Researcher: The target is D,D-heptose 1,7-bisphosphate phosphatase from the Patescibacteria group.

Target sequence: MFIDIDGVIIYDPGYLSDVNEIMFLPGVLESLCKARCHGYYLVFISNKGGVYSKKGFTDMELRKMDKYISSKLIENHISEKSFSTYYCTHYPPQLCSCRKPLSGLFEKAVAEHGIETNKSFAIGDKLSDLIPGDTIGCKLGILVKRNQEYFDDQSETSDNFPRLNSLSDAINFILKQNDNQ

Starting minibinder: MSDEEKEEERRYLIQEMRNLLMQMEEALRKIQSSNSSPREKRRHRLMFFVYSEEFEEAMRELEKVQ

Backbone model:
Amino acid sequence: MFIDIDGVIIYDPGYLSDVNEIMFLPGVLESLCKARCHGYYLVFISNKGGVYSKKGFTDMELRKMDKYISSKLIENHISEKSFSTYYCTHYPPQLCSCRKPLSGLFEKAVAEHGIETNKSFAIGDKLSDLIPGDTIGCKLGILVKRNQEYFDDQSETSDNFPRLNSLSDAINFILKQNDNQ
Amino acid sequence: MSDEEKEEERRYLIQEMRNLLMQMEEALRKIQSSNSSPREKRRHRLMFFVYSEEFEEAMRELEKVQ
Repeated sequence: MFIDIDGVIIYDPGYLSDVNEIMFLPGVLESLCKARCHGYYLVFISNKGGVYSKKGFTDMELRKMDKYISSKLIENHISEKSFSTYYCTHYPPQLCSCRKPLSGLFEKAVAEHGIETNKSFAIGDKLSDLIPGDTIGCKLGILVKRNQEYFDDQSETSDNFPRLNSLSDAINFILKQNDNQ
Repeated sequence: MSDEEKEEERRYLIQEMRNLLMQMEEALRKIQSSNSSPREKRRHRLMFFVYSEEFEEAMRELEKVQ
């Protein structure tokens, strides 16, 4: 599974640089453990360029946040062997192949971990999180609500991505689909 | 914010907007290409939409620095 971090796993206040302010969203750690128990490899992919570059977000701050998130996953029975995390830190003025909706980090994860893309899923709160999953041939992309918050969004796009309320709902949906196959 | 900090922010935002325009142009080429499948064309329409929203956000930020 290819999973966004901000607004999907942890609360996204717009800019987050202090480890002490990291809050896991309700039900997320439990649902990730469930996905791992069903044999899924977990790939976390996050864009940390944009606002982070502008506010002077450092490599040290990124490493501290990554270490904290990883430690919480492990404490919640998500084995270190069951996940990997990738960040794009390029400034938007820089050209790169890895900032979502580009697929560079997705491709890197596939190559490094031998991921079967046609059996894989992409989950995120933005279309930019799902497009690269479609590029690499994921079975399905699932859109979830940012911070598990309801928006009365009247904006429509001509996409076929299922819309669910949370990562927990997305994982349950995926696991039920496999049971019916 | 100093005049120098404002000028640096304007350069940053303008370069970001130029890169977004380049990415939107590439998406249009893919949409028009006879070598692109219907699925690829739909994907590039979605990419164009995503980049256009980022472009509008950058324009709003640039206005704040004027």

Modeller: All structures and shifts in binding here are predictions, not measurements.

Researcher: Would changing the binder's E to A at position 16 and M to K at position 47 be a step backward?

Modeller: No, the prediction is more like standing still. On the binder's first helix, A16 adds target Y52 and P93 to its contact with P92. On the second, K47 keeps target I131 but loses P101. Gains and losses may cancel, and the starting design remains the current lead.

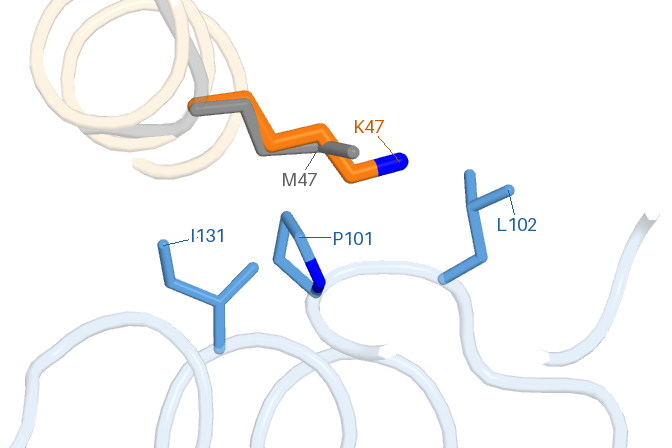
M to K at position 47, with the old side chain gray, the new one orange, and target P101, L102 and I131 blue. Each close-up shows one of several predicted models, with close polar atoms joined by dashes; the discussion ignores those that don't recur across predictions.

Researcher: What happens to engagement with E to A at position 16 and L to F at position 20?

Modeller: It probably strengthens. L20 had no steady partner, whereas F20 rests on target P92, and A16 touches both P92 and P93. Nonpolar side chains plausibly suit these proline rings, though neither change is isolated. Both carry forward.

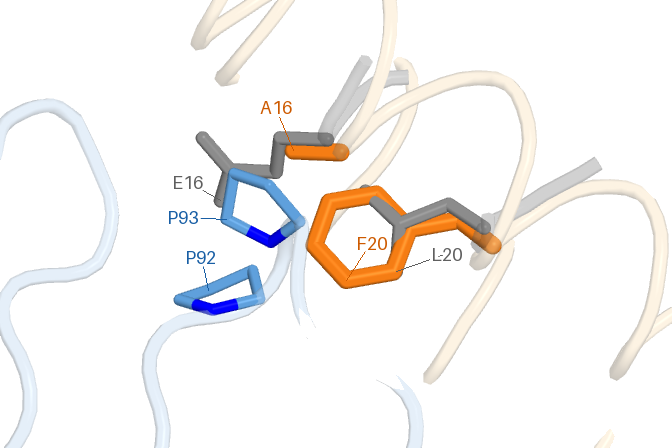
E to A at position 16 and L to F at position 20, beside target P92 and P93.

Researcher: Would Y to F at position 12, M to V at position 47 and E to H at position 53 hurt binding?

Modeller: No, likely no real effect. Lacking the hydroxyl, F12 loses hydrogen bonds to the target backbone at G50 and S53 but retains the ring's packing, suggesting those bonds are dispensable. V47 loses target P101, and H53 removes a like charge near target D153. The current lead stays.

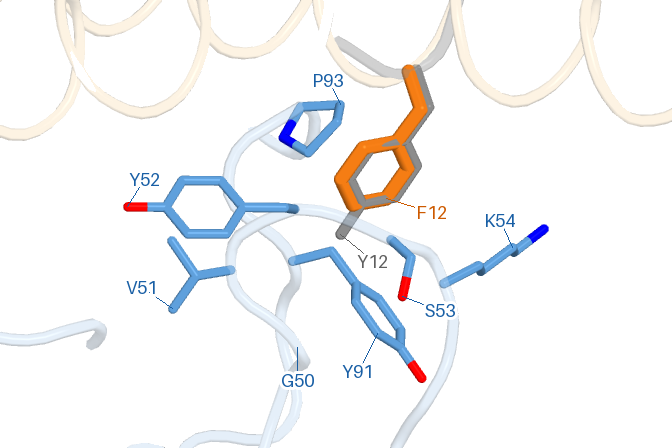
Y to F at position 12, beside target G50, S53, Y91 and P93.

Researcher: Explain what E to A at position 9, F to V at position 20 and R to Q at position 43 do.

Modeller: They greatly impair predicted binding. R43 lay against I131, D134 and T135 on a target helix, forming a salt bridge with D134; neutral Q43 keeps only T135. The smaller V20 loses target P92. Either loss could matter, while binder E9 had little contact to give up.

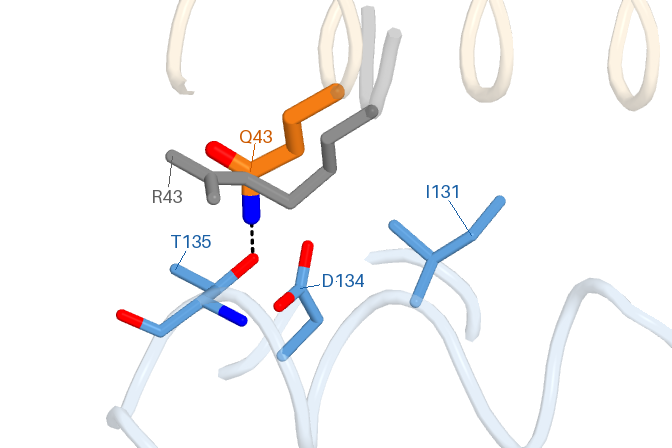
R to Q at position 43, beside target I131, D134 and T135.

Researcher: Any penalty from M to D at position 22, R to N at position 42 and V to L at position 50?

Modeller: Yes, a predicted penalty. L50 adds target S128 and I131 to P101 and L127, and N42 bonds to the backbone of target S158, yet D22 loses a faint contact with target L95. Crowding by leucine or an unpaired charge at position 22 might outweigh the gains.

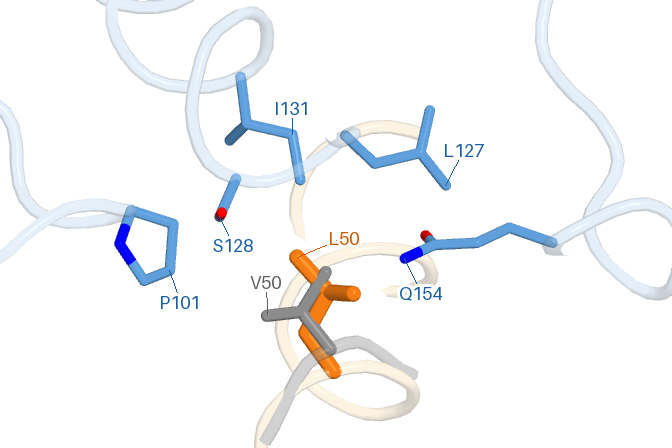
V to L at position 50, beside target P101, L127, S128 and I131.

Researcher: With R to F at position 43 and L to Y at position 46, is binding tighter or looser than the current lead's?

Modeller: Far looser, by prediction. The binder cannot be placed reliably, so its new contacts are unknown. Phenylalanine cannot replace the salt bridge to target D134, and tyrosine may fit poorly where L46 nestled among target I131, D159 and F161.

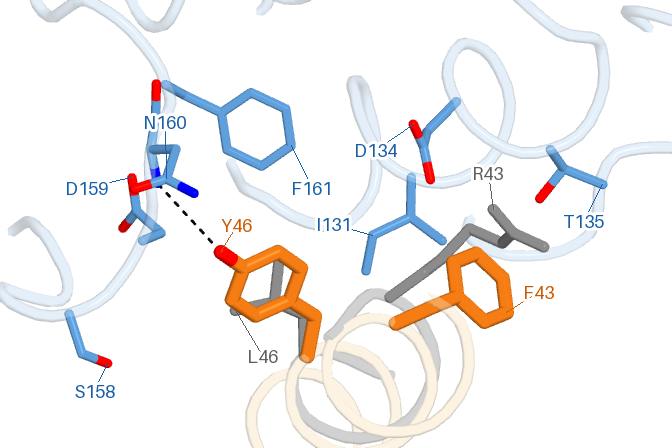
R to F at position 43 and L to Y at position 46, with target I131, D134, D159 and F161.

Researcher: Would A to F at position 16, E to D at position 57 and E to S at position 61 be a step backward?

Modeller: Yes, modelled binding worsens sharply. F16 touches the same target prolines as alanine, while the shorter D57 and S61 largely let go of target Y52. Binder Y12 loses Y52 too, perhaps because the added ring disturbs the fit against that loop.

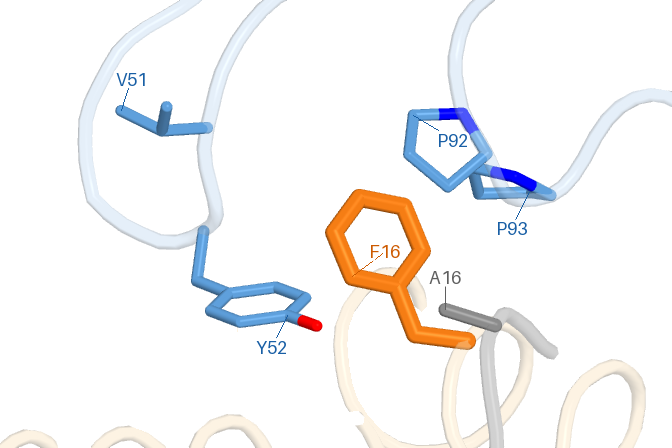
A to F at position 16, beside target Y52, P92 and P93.

Researcher: Predict the consequence of A to Y at position 16, R to Y at position 45 and E to H at position 53.

Modeller: Probably weaker engagement. Y16 trades target P93 for Y52, and binder Y12 again loses its hydrogen bonds to the target backbone. Position 45 has no steady contact either way, and H53 only grazes target D153, so bulk at position 16 is the likelier cause.

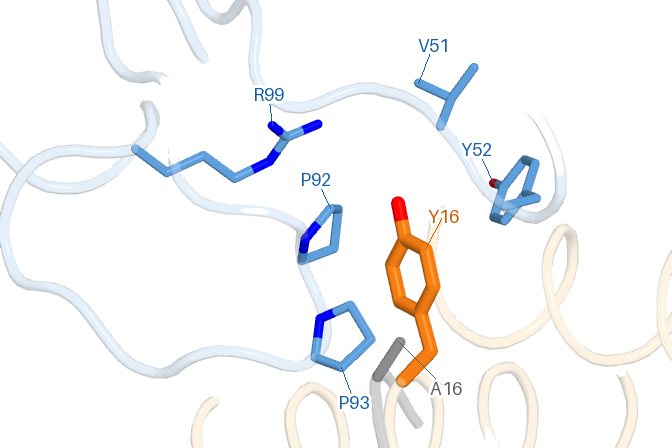
A to Y at position 16, beside target Y52, P92 and P93.

Researcher: Would Y to W at position 12 and Q to I at position 23 hurt how the binder sticks?

Modeller: Yes, they're predicted to hurt. W12 keeps target Y91 and P93 but loses G50, Y52, S53 and K54, so the larger ring seems ill-suited to bridging the two loops. I23 also gives up a slight touch on target L102.

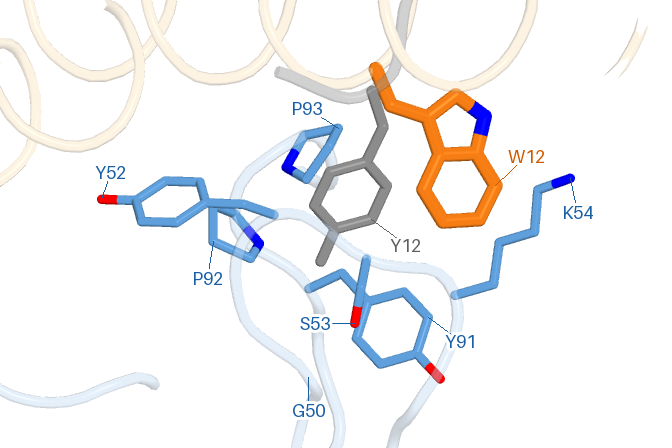
Y to W at position 12, beside target Y52, S53, Y91 and P93.

Researcher: What do Y to V at position 12, N to D at position 19 and Q to Y at position 23 do?

Modeller: They impair computed binding. V12 retains only target Y52. N19 made hydrogen bonds to the target backbone at P92 and P93, which D19 loses, presumably because aspartate cannot donate to carbonyls. Y23 gains target L102 without rescuing the combination.

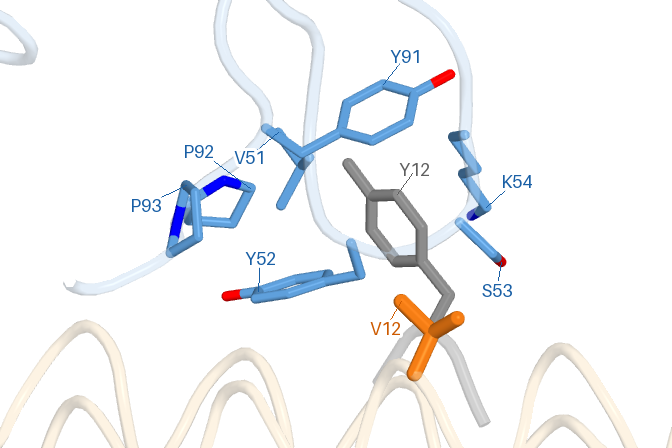
Y to V at position 12, beside target Y52, S53, Y91 and P93.

Researcher: Any penalty from L to A at position 13, F to L at position 20 and Y to H at position 51?

Modeller: Yes, a large one is expected. A13 no longer reaches target Y52, and L20 loses target P92, while H51 still meets target P101. Reduced nonpolar packing along the first helix is a plausible cause, though the changes cannot be separated.

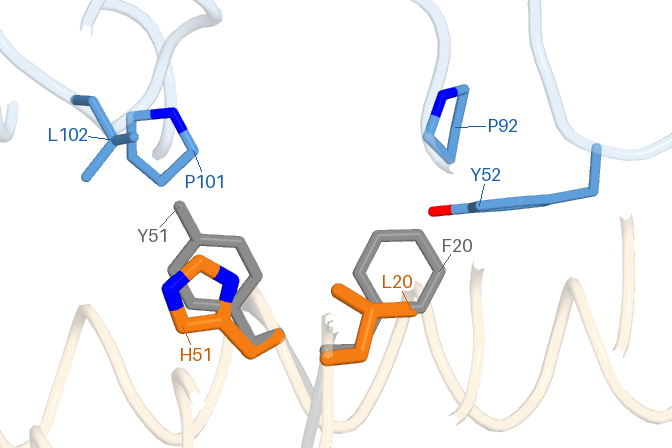
Y to H at position 51 and F to L at position 20, beside target Y52, P92 and P101.

Researcher: Is binding tighter or looser with Y to W at position 12, M to K at position 47 and E to R at position 53?

Modeller: Looser than the current lead's, the predictions say. R53 gains a salt bridge with target D153, but W12 holds only target Y91 and K47 loses target P101. Tryptophan has now lost the loop around target S53 twice, making it the main suspect.

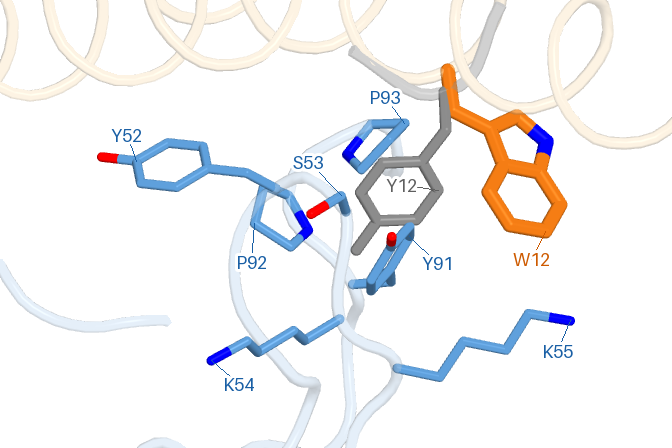
Y to W at position 12, beside target S53, K54, Y91 and P93.

Researcher: Would Y to L at position 12, N to V at position 19 and Q to H at position 23 be a step backward?

Modeller: No, a predicted step forward. L12 still spans both target loops, through S53 and P93. V19 exchanges hydrogen bonds for packing against target P93 and L95, and H23 settles against target L102, which glutamine only brushed. Binder F20 also gains target Y52. A better fit to this largely nonpolar surface may explain the result, and all three changes join the current lead.

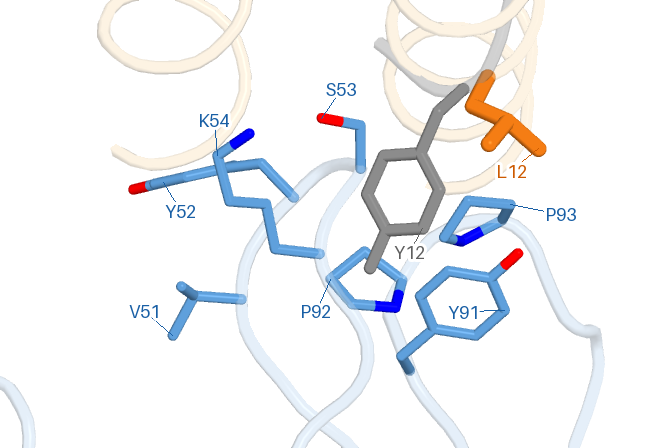
Y to L at position 12, beside target Y52, S53 and P93.

Researcher: Predict the consequence of R to E at position 39 and E to R at position 57.

Modeller: Probably no change in engagement. E39 loses arginine's salt bridge to target D134 and its hydrogen bond to the C138 backbone, while R57 leans on target Y52 as glutamate did. The R39 bridge appears expendable. Neither change is kept.

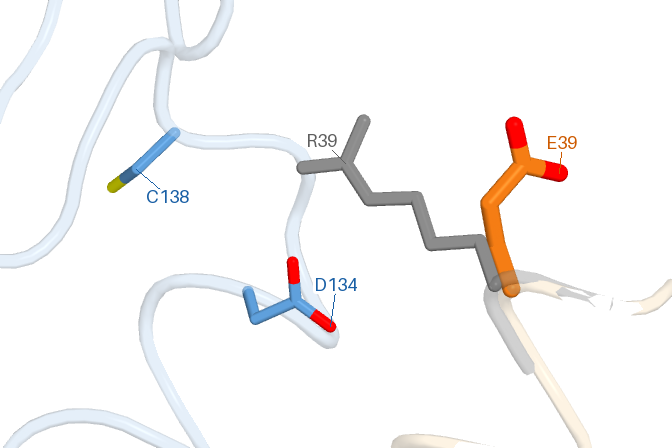
R to E at position 39, with target D134 and C138.

Researcher: Would A to W at position 16, R to P at position 39 and E to Q at position 54 hurt?

Modeller: Yes, they're predicted to hurt badly. W16 spreads across target G50 to Y52 and Y91 to P93, but binder L12 and L13 lose their packing, as though wedged away. Q54 drops a hydrogen bond to target Y52, and P39 loses arginine's contacts and may disturb its own helix.

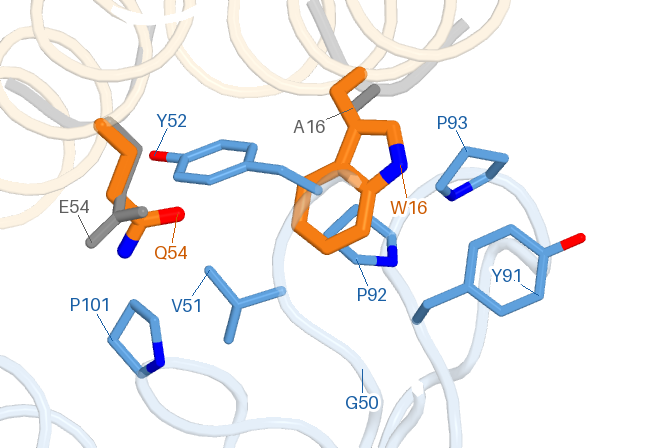
A to W at position 16 and E to Q at position 54, beside target Y52, P92, P93 and P101.

Researcher: Explain what M to L at position 22 and E to D at position 57 do.

Modeller: They leave predicted binding about the same, and neither is kept. L22 eases off target L95, while D57 gains a hydrogen bond to target Y52 as binder E54 loses one. Tolerance of D57 here suggests it was not the main problem when it accompanied F16.

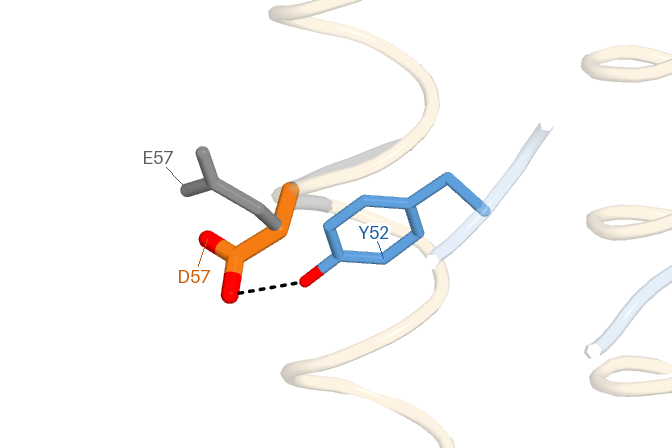
E to D at position 57, beside target Y52.

Researcher: Any penalty from Q to E at position 15, R to K at position 43 and E to K at position 61?

Modeller: Yes, a heavy predicted penalty. E15 keeps target P93 and K61 gains packing against target Y52. K43 retains target I131 and T135 but loses the D134 salt bridge despite its positive charge. Arginine's reach and broad guanidinium group may be what this site needs.

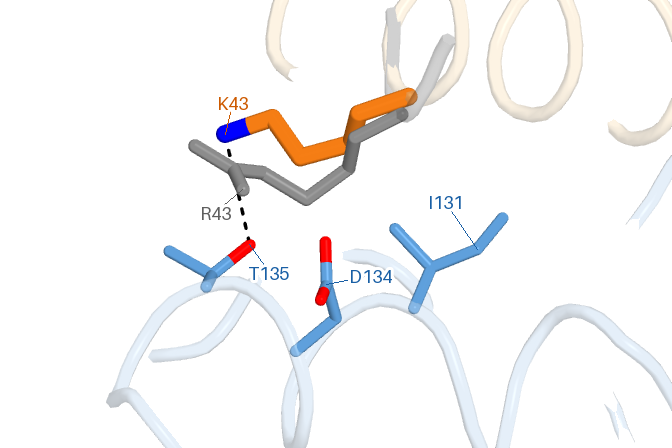
R to K at position 43, beside target I131, D134 and T135.

Researcher: Is binding tighter or looser with L to V at position 46 and E to Q at position 54?

Modeller: Neither; it is expected to be about equal, so the current lead stands. V46 keeps target I131 and D159 and swaps F161 for L127, another nonpolar partner. Q54 loses the hydrogen bond to target Y52 at no evident cost.

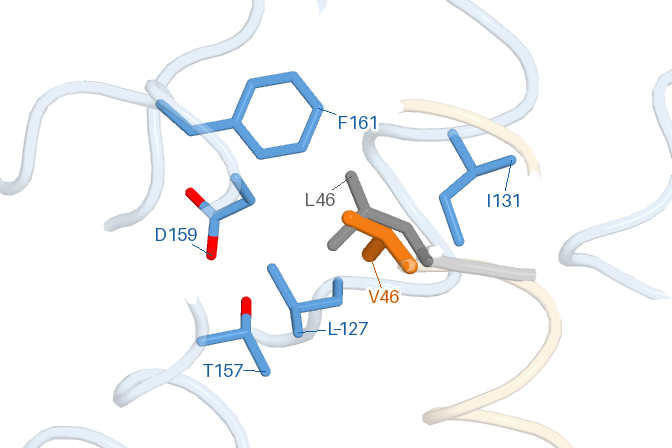
L to V at position 46, beside target L127, I131, D159 and F161.

Researcher: Which design is best overall?

Modeller: The one carrying L12, A16, V19, F20 and H23. It is predicted to bind far better than the start, with a confidently modelled interface.

Final sequence: MSDEEKEEERRLLIQAMRVFLMHMEEALRKIQSSNSSPREKRRHRLMFFVYSEEFEEAMRELEKVQ

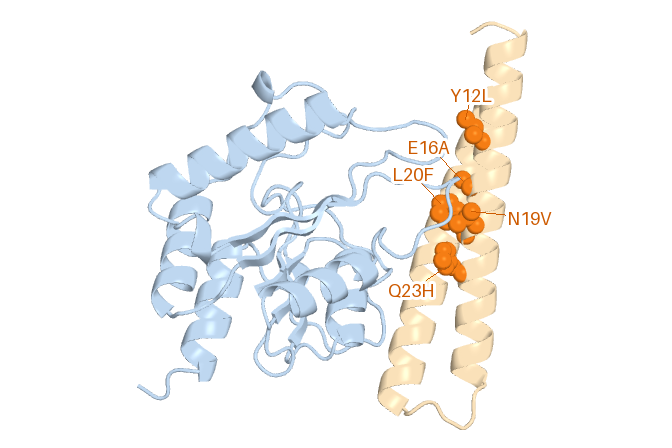
The final complex, with the target pale blue, the binder pale orange and side chains that differ from the start as orange spheres.

Researcher: What does this target want from a binder?

Modeller: Changes came in groups, so individual preferences are inferred. On the first helix, the predictions favor mostly nonpolar packing against the target loops bearing Y52, S53, P92, P93 and L95: leucine at 12 and 13, small alanine at 16, valine at 19 and phenylalanine at 20, with histidine at 23 reaching target L102.

On the second helix, they favor arginine at 43 against target D134 and T135, and modest nonpolar side chains, leucine or valine at 46 and valine at 50, around target L127 and I131. Binder positions 39, 54 and 57 look more forgiving.

They argue against aromatics at 16, tryptophan at 12, shrinking F20 and replacing R43, even with lysine. A bigger side chain may gain contacts yet cost its neighbors their fit.